The binder covers a long, mostly helical surface on a Prunus protein annotated as Pentacotripeptide-repeat region of PRORP domain-containing protein. Leucines and aromatic side chains make up much of this surface, with polar and charged residues among them. All structures and outcomes reported here come from computational modelling and, although plausible, have not been checked by experiment.

Target sequence: MGAPLDSDTYGTLINGLCKLGKIGEAKELFNEMETKGCLPSVVTYTSLIHGFCQTNNLDEAVGLFEHMKTKCLYLQLFDGWMELLDLMVSKRHKPNSITYSTLLHGFCEEGMLQEALEILDRMKLQGMKPDAGLYGKVISSFCNICKFQEAANFLDEMVLRGANLTD

Starting binder sequence: MSPELRRKRAEAYELRALAKLIRKRIKENPGLPKSTVRTLKRMANRFERAASVTLMLVDQIVN

Modelled complex:
């Protein structure tokens, strides 16, 4: 009896049922998890999605993916990138411009524009020069979500940076 | 390699495998509605992006 199951316990049970091929039972437990207010992890979602794809239940897989997006949980697929970048720097690895541009492009594509801005700031602090293409990507991404003041501010930074003289 | 980095790498490989499976299922089911195919392709692309960037970062930390 005692305390209700927590999200980790539900996740472990659901993953085990998926591995046993009991996808219907895993989905029932997932529904119970949500009814009780436990937030499923991205791993729980992707385990179920994998199970439904394995059994050719593609409508169910799409439904789970859309449900994950409705809860804003799919963004957790990308959460660890800044932590990994920080870890890389803390171990005295020097990220190159390809690393920063790859991260910036990925964050922009996923609508994580604060993180994209932080990537540009980090590039500048490391003495790297973001090219016009990277600025253009961020500007376009802000415009796509109707944040025009932010895009205009960023355009001003791009113009000012292009006018800077080397000290 | 730290247990956390091993876990992140393993999860990234699982996401990549899932993306490949989704693309395989699209090819095997030509009668799917266009909207479903579009969503499945978007799913596969997002899983692959998450995996590829994660693996790039983990590789640079380890090497």
């Amino acid at each position: 009896m005692g305390a209700p199951l927590d999200s980790d316990t539900y996740g472990t049970l659901i993953n085990g049922l998926c591995k046993l091929g009991k996808i219907g039972e895993a989905k029932e437990l997932f529904n119970e998890m949500e009814t009780k207010g436990c937030l499923p992890s991205v791993v729980t979602y992707t385990s179920l999605i994998h199970g439904f794809c394995q059994t050719n239940n593609l409508d169910e897989a799409v439904g789970l993916f859309e449900h994950m997006k409705t809860k804003c949980l799919y963004l957790q697929l990308f959460d660890g990138w800044m932590e990994l970048l920080d870890l890389m720097v803390s171990k005295r690895h020097k990220p190159n411009s390809i690393t920063y541009s790859t991260l910036l492009h990925g964050f922009c594509e996923e609508g994580m524009l604060q993180e994209a801005l932080e990537i540009l700031d980090r590039m500048k602090l490391q003495g790297m020069k973001p090219d016009a293409g990277l600025y253009g990507k961020v500007i376009s991404s802000f415009c796509n979500i109707c944040k025009f003041q932010e895009a205009a501010n960023f355009l001003d930074e791009m113009v000012l940076r292009g006018a800077n003289l080397t000290d | 390699m730290s247990p956390e980095l091993r876990r992140k790498r393993a999860e990234a490989y699982e996401l990549r495998a899932l993306a490949k499976l989704i693309r395989k299922r699209i090819k095997e089911n030509p009668g799917l509605p266009k909207s479903t195919v579009r969503t499945l392709k978007r799913m596969a692309n997002r899983f692959e992006r998450a995996a590829s960037v994660t693996l790039m970062l983990v590789d640079q930390i380890v090497n």

The binder has 63 residues, with two helices joined by a loop. Each step makes substitutions in the parent sequence, meaning the best binder so far, and is judged against it.

The first step combines L5M, R46K and I61Q, and is predicted to be harmful. The binder shifts to another pose. Its Arg46 had paired with target Glu110, whereas Lys46 only grazes target Ser140. Met5 and Gln61 lose their predecessors' hydrophobic packing around target Leu87. The parent sequence stays.

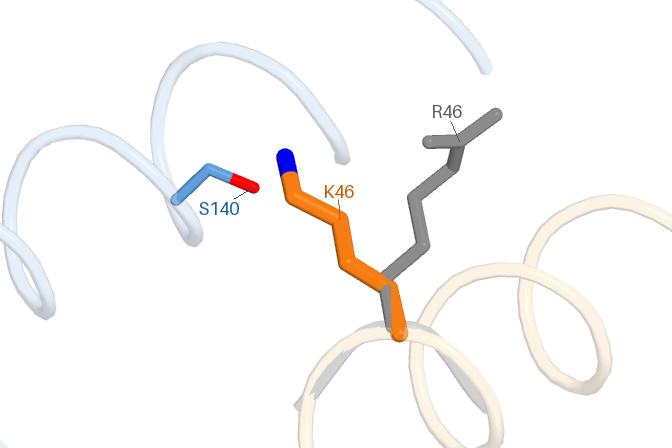
R46K near target Ser140, with the old binder laid onto the new pose, the old side chain gray, the new one orange and target residues blue. The close-ups each come from a single predicted structure, whose polar contacts are dashed; the discussion ignores those that don't recur across predictions.

F47W with I61V is also predicted to be harmful. In the second helix, Trp47 keeps the phenylalanine's contacts, reaches target Met68 and hydrogen-bonds to target Thr46. The shorter Val61, however, loses target Leu84, and binder positions 60 and 61 lose their backbone hydrogen bonds to target His93. These losses may outweigh the gains.

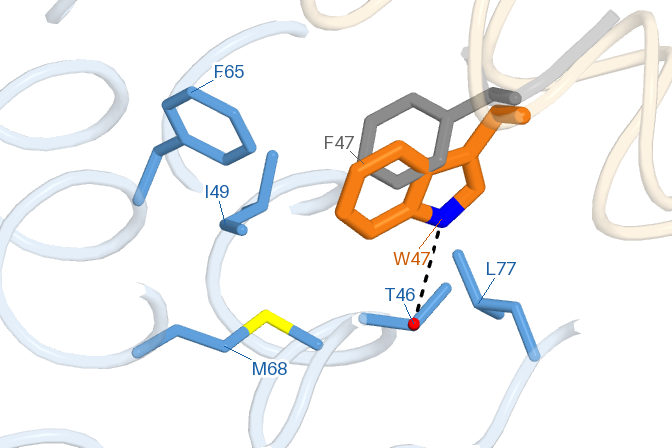
F47W among target Thr46, Ile49, Phe65, Met68 and Leu77.

Together, K8V, M43H and I61L are predicted to be harmless but bring no gain, and are not kept. Val8 largely withdraws from target Leu84. His43 trades the methionine's packing on target Ala61 and Val62 for a hydrogen bond to target Tyr74. Leu61 still covers target Leu84, Leu87 and Met88, as suits a similar hydrophobic side chain.

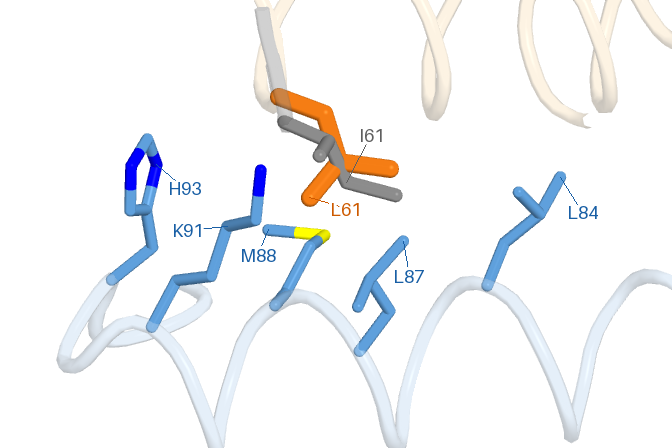
I61L beside target Leu84, Leu87, Met88, Lys91 and His93.

The next step, L15A with A50E, is predicted to be very harmful. The binder can no longer be placed reliably. In the parent sequence, Leu15 and Ala50 both touch target Leu77, so trimming one and charging the other probably disrupts a hydrophobic patch.

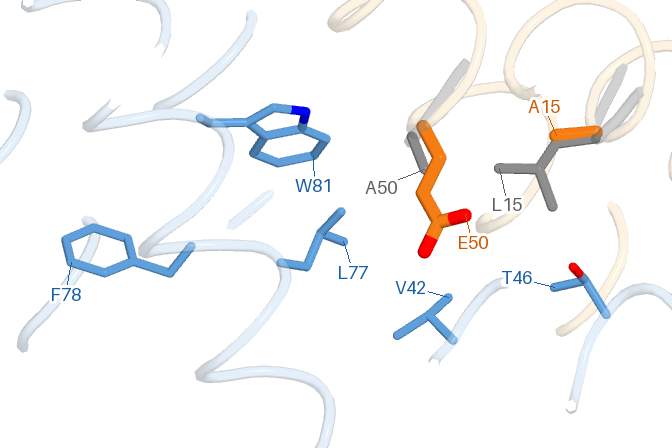
A50E and L15A with target Thr46, Leu77, Phe78 and Trp81.

For N29F, A50E and L57F, the prediction is again very harmful. The pose changes, and loop residue 29 exchanges its hydrogen bond to target Asn56 for packing around target Val159 and Leu160. Neither Glu50 nor Phe57 finds a stable partner, leaving the original hydrophobic contacts of both positions broken.

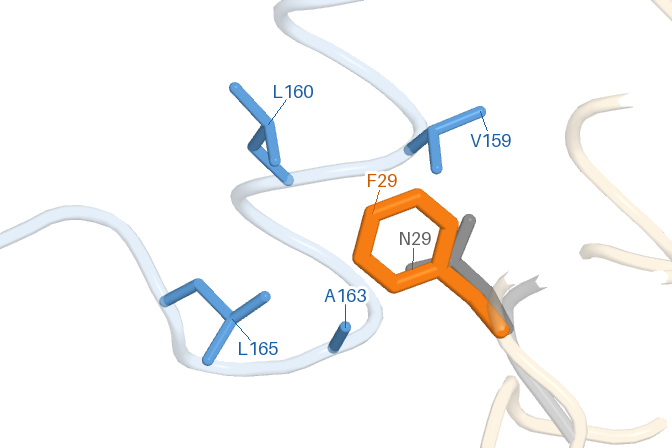
N29F near target Val159, Leu160, Ala163 and Leu165, with the old binder laid onto the new pose.

Pairing L5Q with R49E is predicted to be severely harmful, and no dependable pose emerges. Binder Leu5 had rested on target Leu87, while Arg49 had formed a salt bridge with target Glu110. A glutamate there would plausibly be repelled by target Glu109 and Glu110.

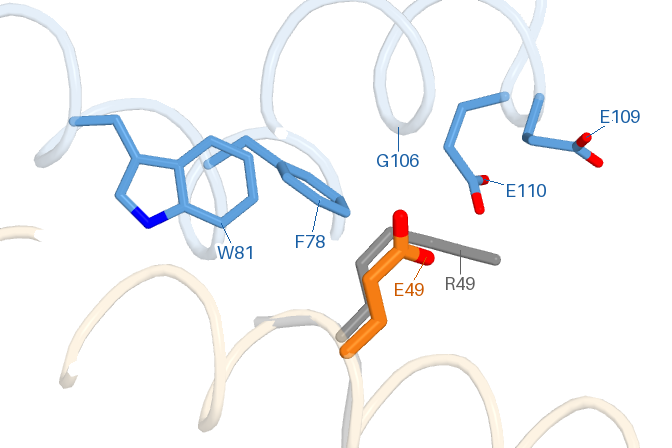
R49E with target Trp81, Glu109 and Glu110.

R46W with L57V is predicted to be helpful. Trp46 gives up the salt bridge to target Glu110 but still touches it and target Tyr74, and adds packing on target Phe65 and Leu77. This largely nonpolar site may suit a hydrophobic side chain better than a charged one. Val57 keeps target Leu84 and exchanges target Trp81 and Leu103 for Met88. Their separate effects are unresolved, and both substitutions enter the parent sequence.

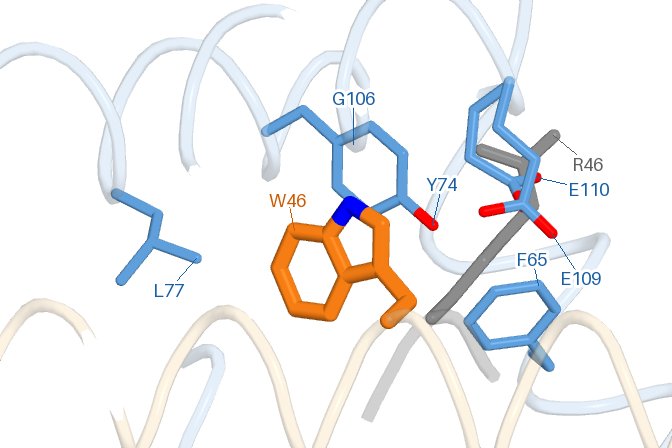
R46W among target Phe65, Tyr74, Leu77 and Glu110.

On this background, L18V, L21V and F47P are predicted to be very harmful. Pro47 loses the ring's packing on target Thr46, Ile49 and Phe65, and proline may also distort the second helix. In the first helix, Val18 loses target Ile49, although Val21 adds target His50.

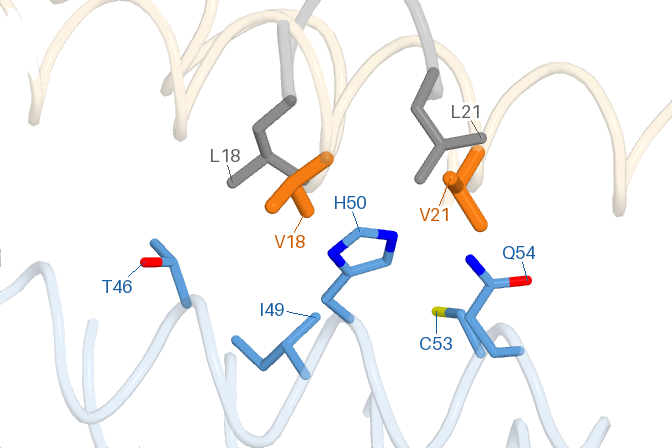
L21V and L18V beside target Ile49, His50, Cys53 and Gln54.

A strongly harmful effect is predicted for I22V, F47Y and V53S. Tyr47 hydrogen-bonds to target Thr46 but leaves target Ile49 and Phe65. Ser53 touches target Trp81 in place of the valine's partners, Thr102 and Leu103. Binder position 22 only brushes target Cys53 with either side chain.

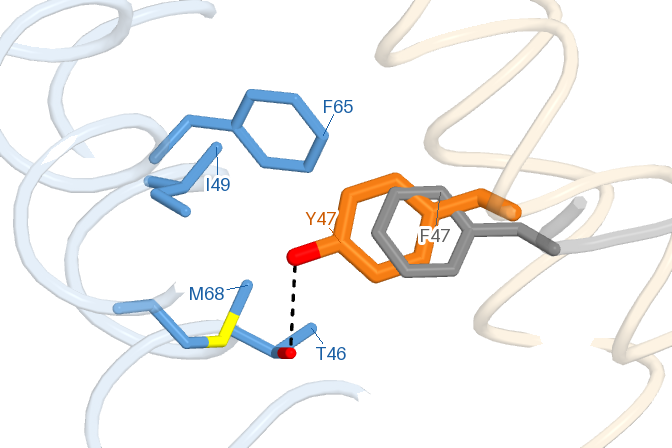
F47Y with target Thr46, Ile49, Phe65 and Met68.

F47Y returns with E11D and I61V, and this set is predicted to be harmless, with no advantage over the parent sequence, which stays. Tyr47 again bonds to target Thr46, Asp11 makes no lasting contact, and Val61 lies against target Met88 and His93. A new salt bridge from binder Glu4 to target Lys91 may offset lost packing. Tyrosine alone is therefore unlikely to explain the preceding result.

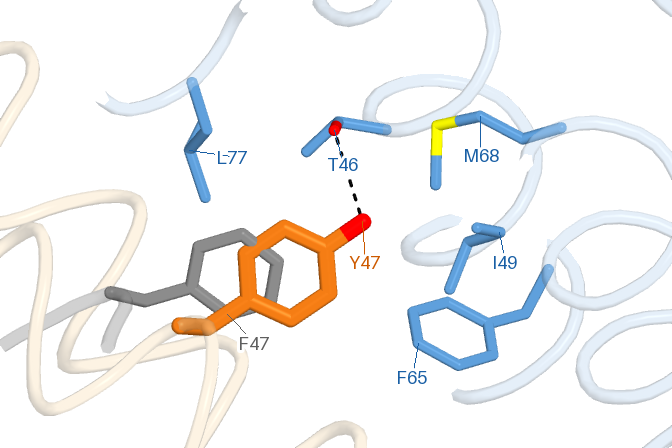
F47Y with target Thr46, Ile49, Phe65 and Leu77.

The substitutions L40I and R42H are predicted to be harmful. Ile40 retains the leucine's contacts with target Leu58 and Val62. His42 meets target Phe65 and avoids the arginine's closeness to positively charged target Lys69, but it forfeits a salt bridge to target Glu110, which may matter more.

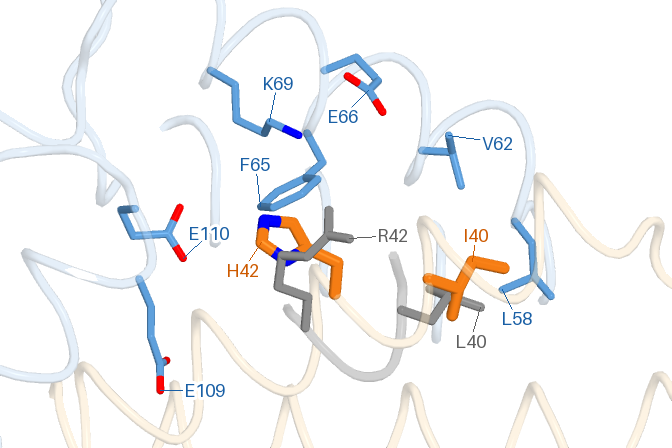
R42H and L40I near target Leu58, Val62, Phe65, Lys69 and Glu110.

Combining L18F, R42H and V57I is predicted to be very harmful. Phe18 extends to target Thr46 and Cys53, while binder Phe47 loses target Ile49, perhaps through crowding. His42 again lacks the salt bridge, and Ile57 swaps target Met88 for Leu103. The contacts do not clearly explain so large a decline.

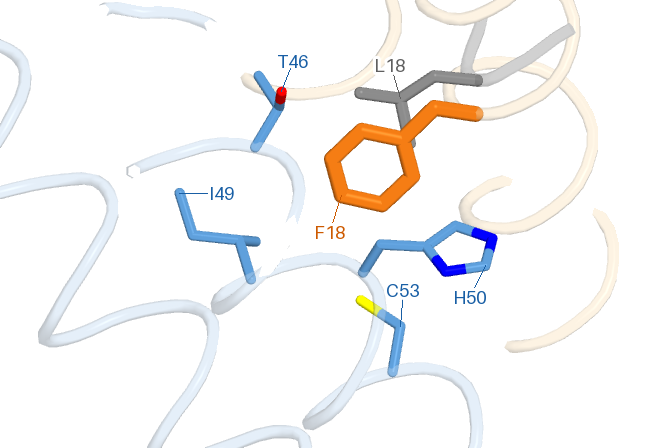
L18F beside target Thr46, Ile49, His50 and Cys53.

M43Y, V53N and M56T, all in the second helix, are predicted to be highly harmful and leave the pose uncertain. A rigid tyrosine may fit poorly where Met43 lay against target Ala61, Val62 and Phe65. The other substitutions put polar groups where Val53 met target Thr102 and Leu103 and where Met56 met target Ile98.

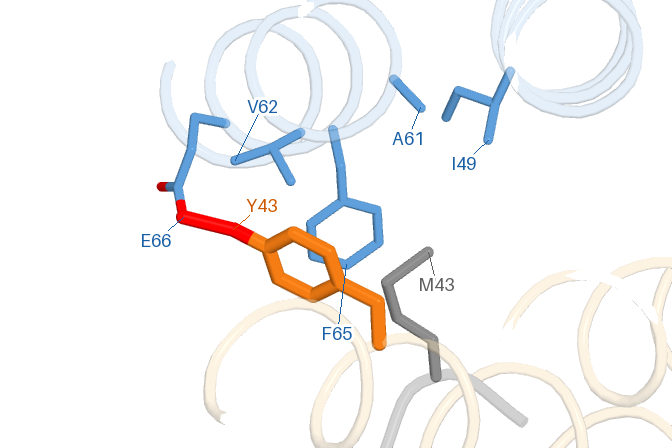
M43Y with target Ala61, Val62 and Phe65.

With L5Y, L21Q and N45K, the predicted effect is harmful. Tyr5 reaches beyond target Leu87 to Leu84 and Lys91, Gln21 adds a hydrogen bond to target His50, and binder position 45 stays off the interface. These contacts offer no evident reason for the result.

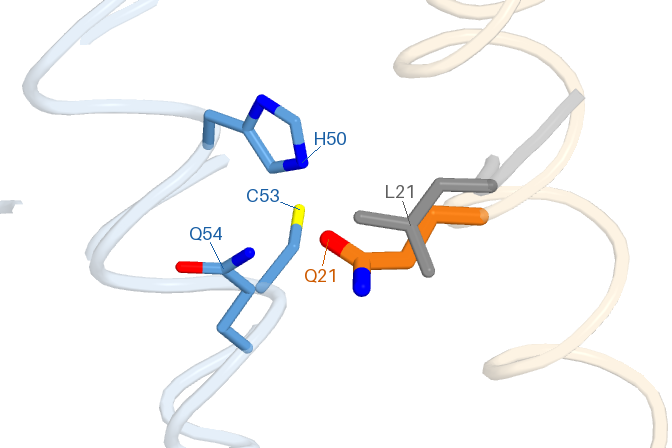
L21Q beside target His50, Cys53 and Gln54.

L40G plus R49F is predicted to be harmful. Gly40 loses nearly all the leucine's packing on target Leu58 and Val62, and glycine tends to loosen helices. Phe49 packs against target Trp81 and Leu103 but cannot replace the arginine's salt bridge to target Glu109.

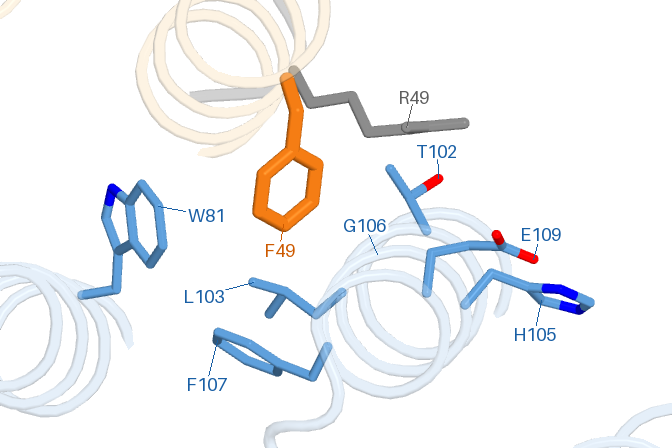
R49F among target Trp81, Leu103, Gly106 and Glu109.

The step comprising K8R, W46I and V57L is predicted to be helpful. Arg8 keeps the lysine's contact with target Leu84 and adds a salt bridge to target Glu83. Ile46 holds target Phe65 and Tyr74 and exchanges Leu77 and Glu110 for Phe78, suggesting that this aromatic cluster does not require a ring in return. The restored Leu57 regains target Trp81 and Leu103, and binder Leu15 and Phe47 recover target Leu77. Any of these changes could contribute, and all three substitutions are carried forward.

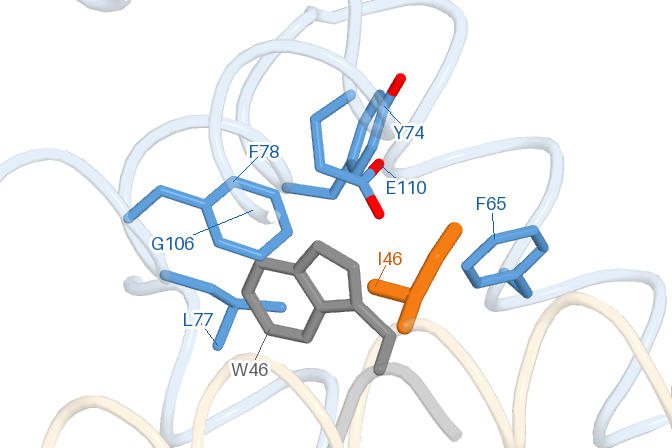
W46I among target Phe65, Tyr74, Leu77 and Phe78.

Against the new parent sequence, L40Q, A50V and T54S are predicted to be very harmful. Gln40 loses target Val62, while Ser54 preserves the hydrogen bond to target Trp81. Val50 gains contact with target Leu77 as binder Leu15 loses it, so extra bulk at position 50 may disturb the neighbouring packing.

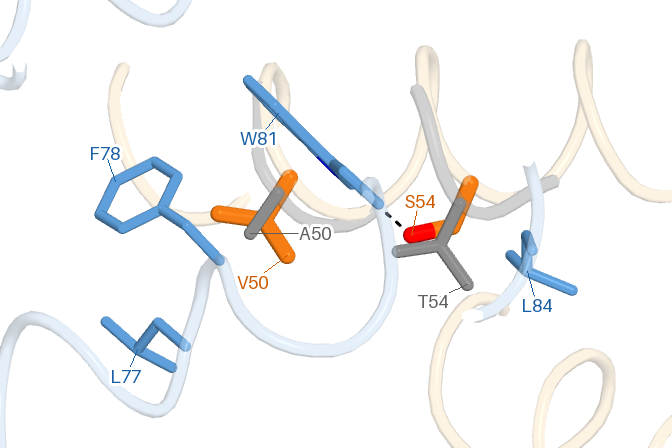
A50V and T54S with target Leu77, Phe78, Trp81 and Leu84.

R42D with I61F is predicted to be harmful. Asp42 removes a positive charge from beside target Lys69 but gains no stable contact. Phe61 keeps target Leu87 and Met88 while losing Leu84, Lys91 and the backbone hydrogen bond to His93, possibly because the ring is too bulky.

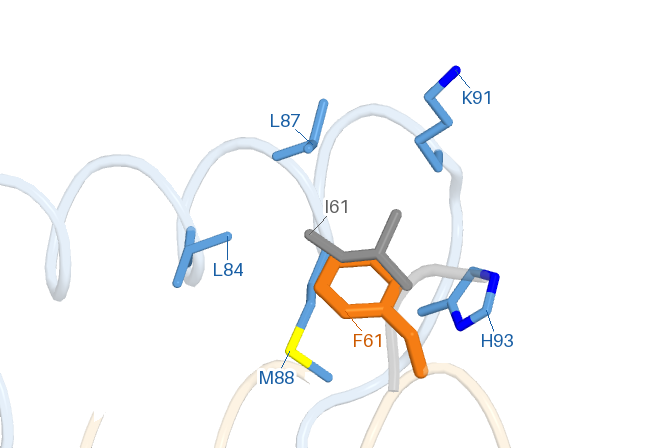
I61F beside target Leu84, Leu87, Met88, Lys91 and His93.

The best design overall differs from the start by K8R and R46I. It is predicted to be far better than the starting binder, and its interface is modelled with confidence.

Final binder sequence: MSPELRRRRAEAYELRALAKLIRKRIKENPGLPKSTVRTLKRMANIFERAASVTLMLVDQIVN

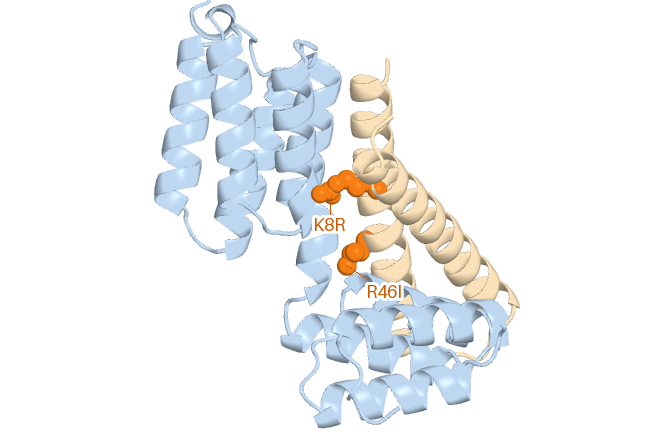
The whole final complex, with the target pale blue, the binder pale orange and the side chains that differ from the start as orange spheres.

The predictions favor a hydrophobic face on the binder's second helix. At its centre, isoleucine or tryptophan at position 46 meets target Phe65 and Tyr74, alongside binder Met43 and Phe47, a small Ala50 and a nonpolar Val53. At one end, Leu40 covers target Leu58 and Val62. At the other, Leu57 and Ile61 cover the patch around target Leu84, where other aliphatic residues are tolerated in some combinations. Leu15, Leu18 and Leu21 add packing from the first helix. The favored polar contacts pair binder Arg8 with target Glu83, Arg49 with target Glu109 and Glu110, and Thr54 with target Trp81.

Because every step changes several residues, the binder features to avoid are inferred from combinations. The predictions disfavor charge or added bulk at position 50, proline at 47, polar residues at 53, glutamine or phenylalanine at 61, and the tested replacements of Leu40, Arg42 and Arg49. They favor preserving the existing hydrophobic packing over simply adding a larger ring or another hydrogen bond.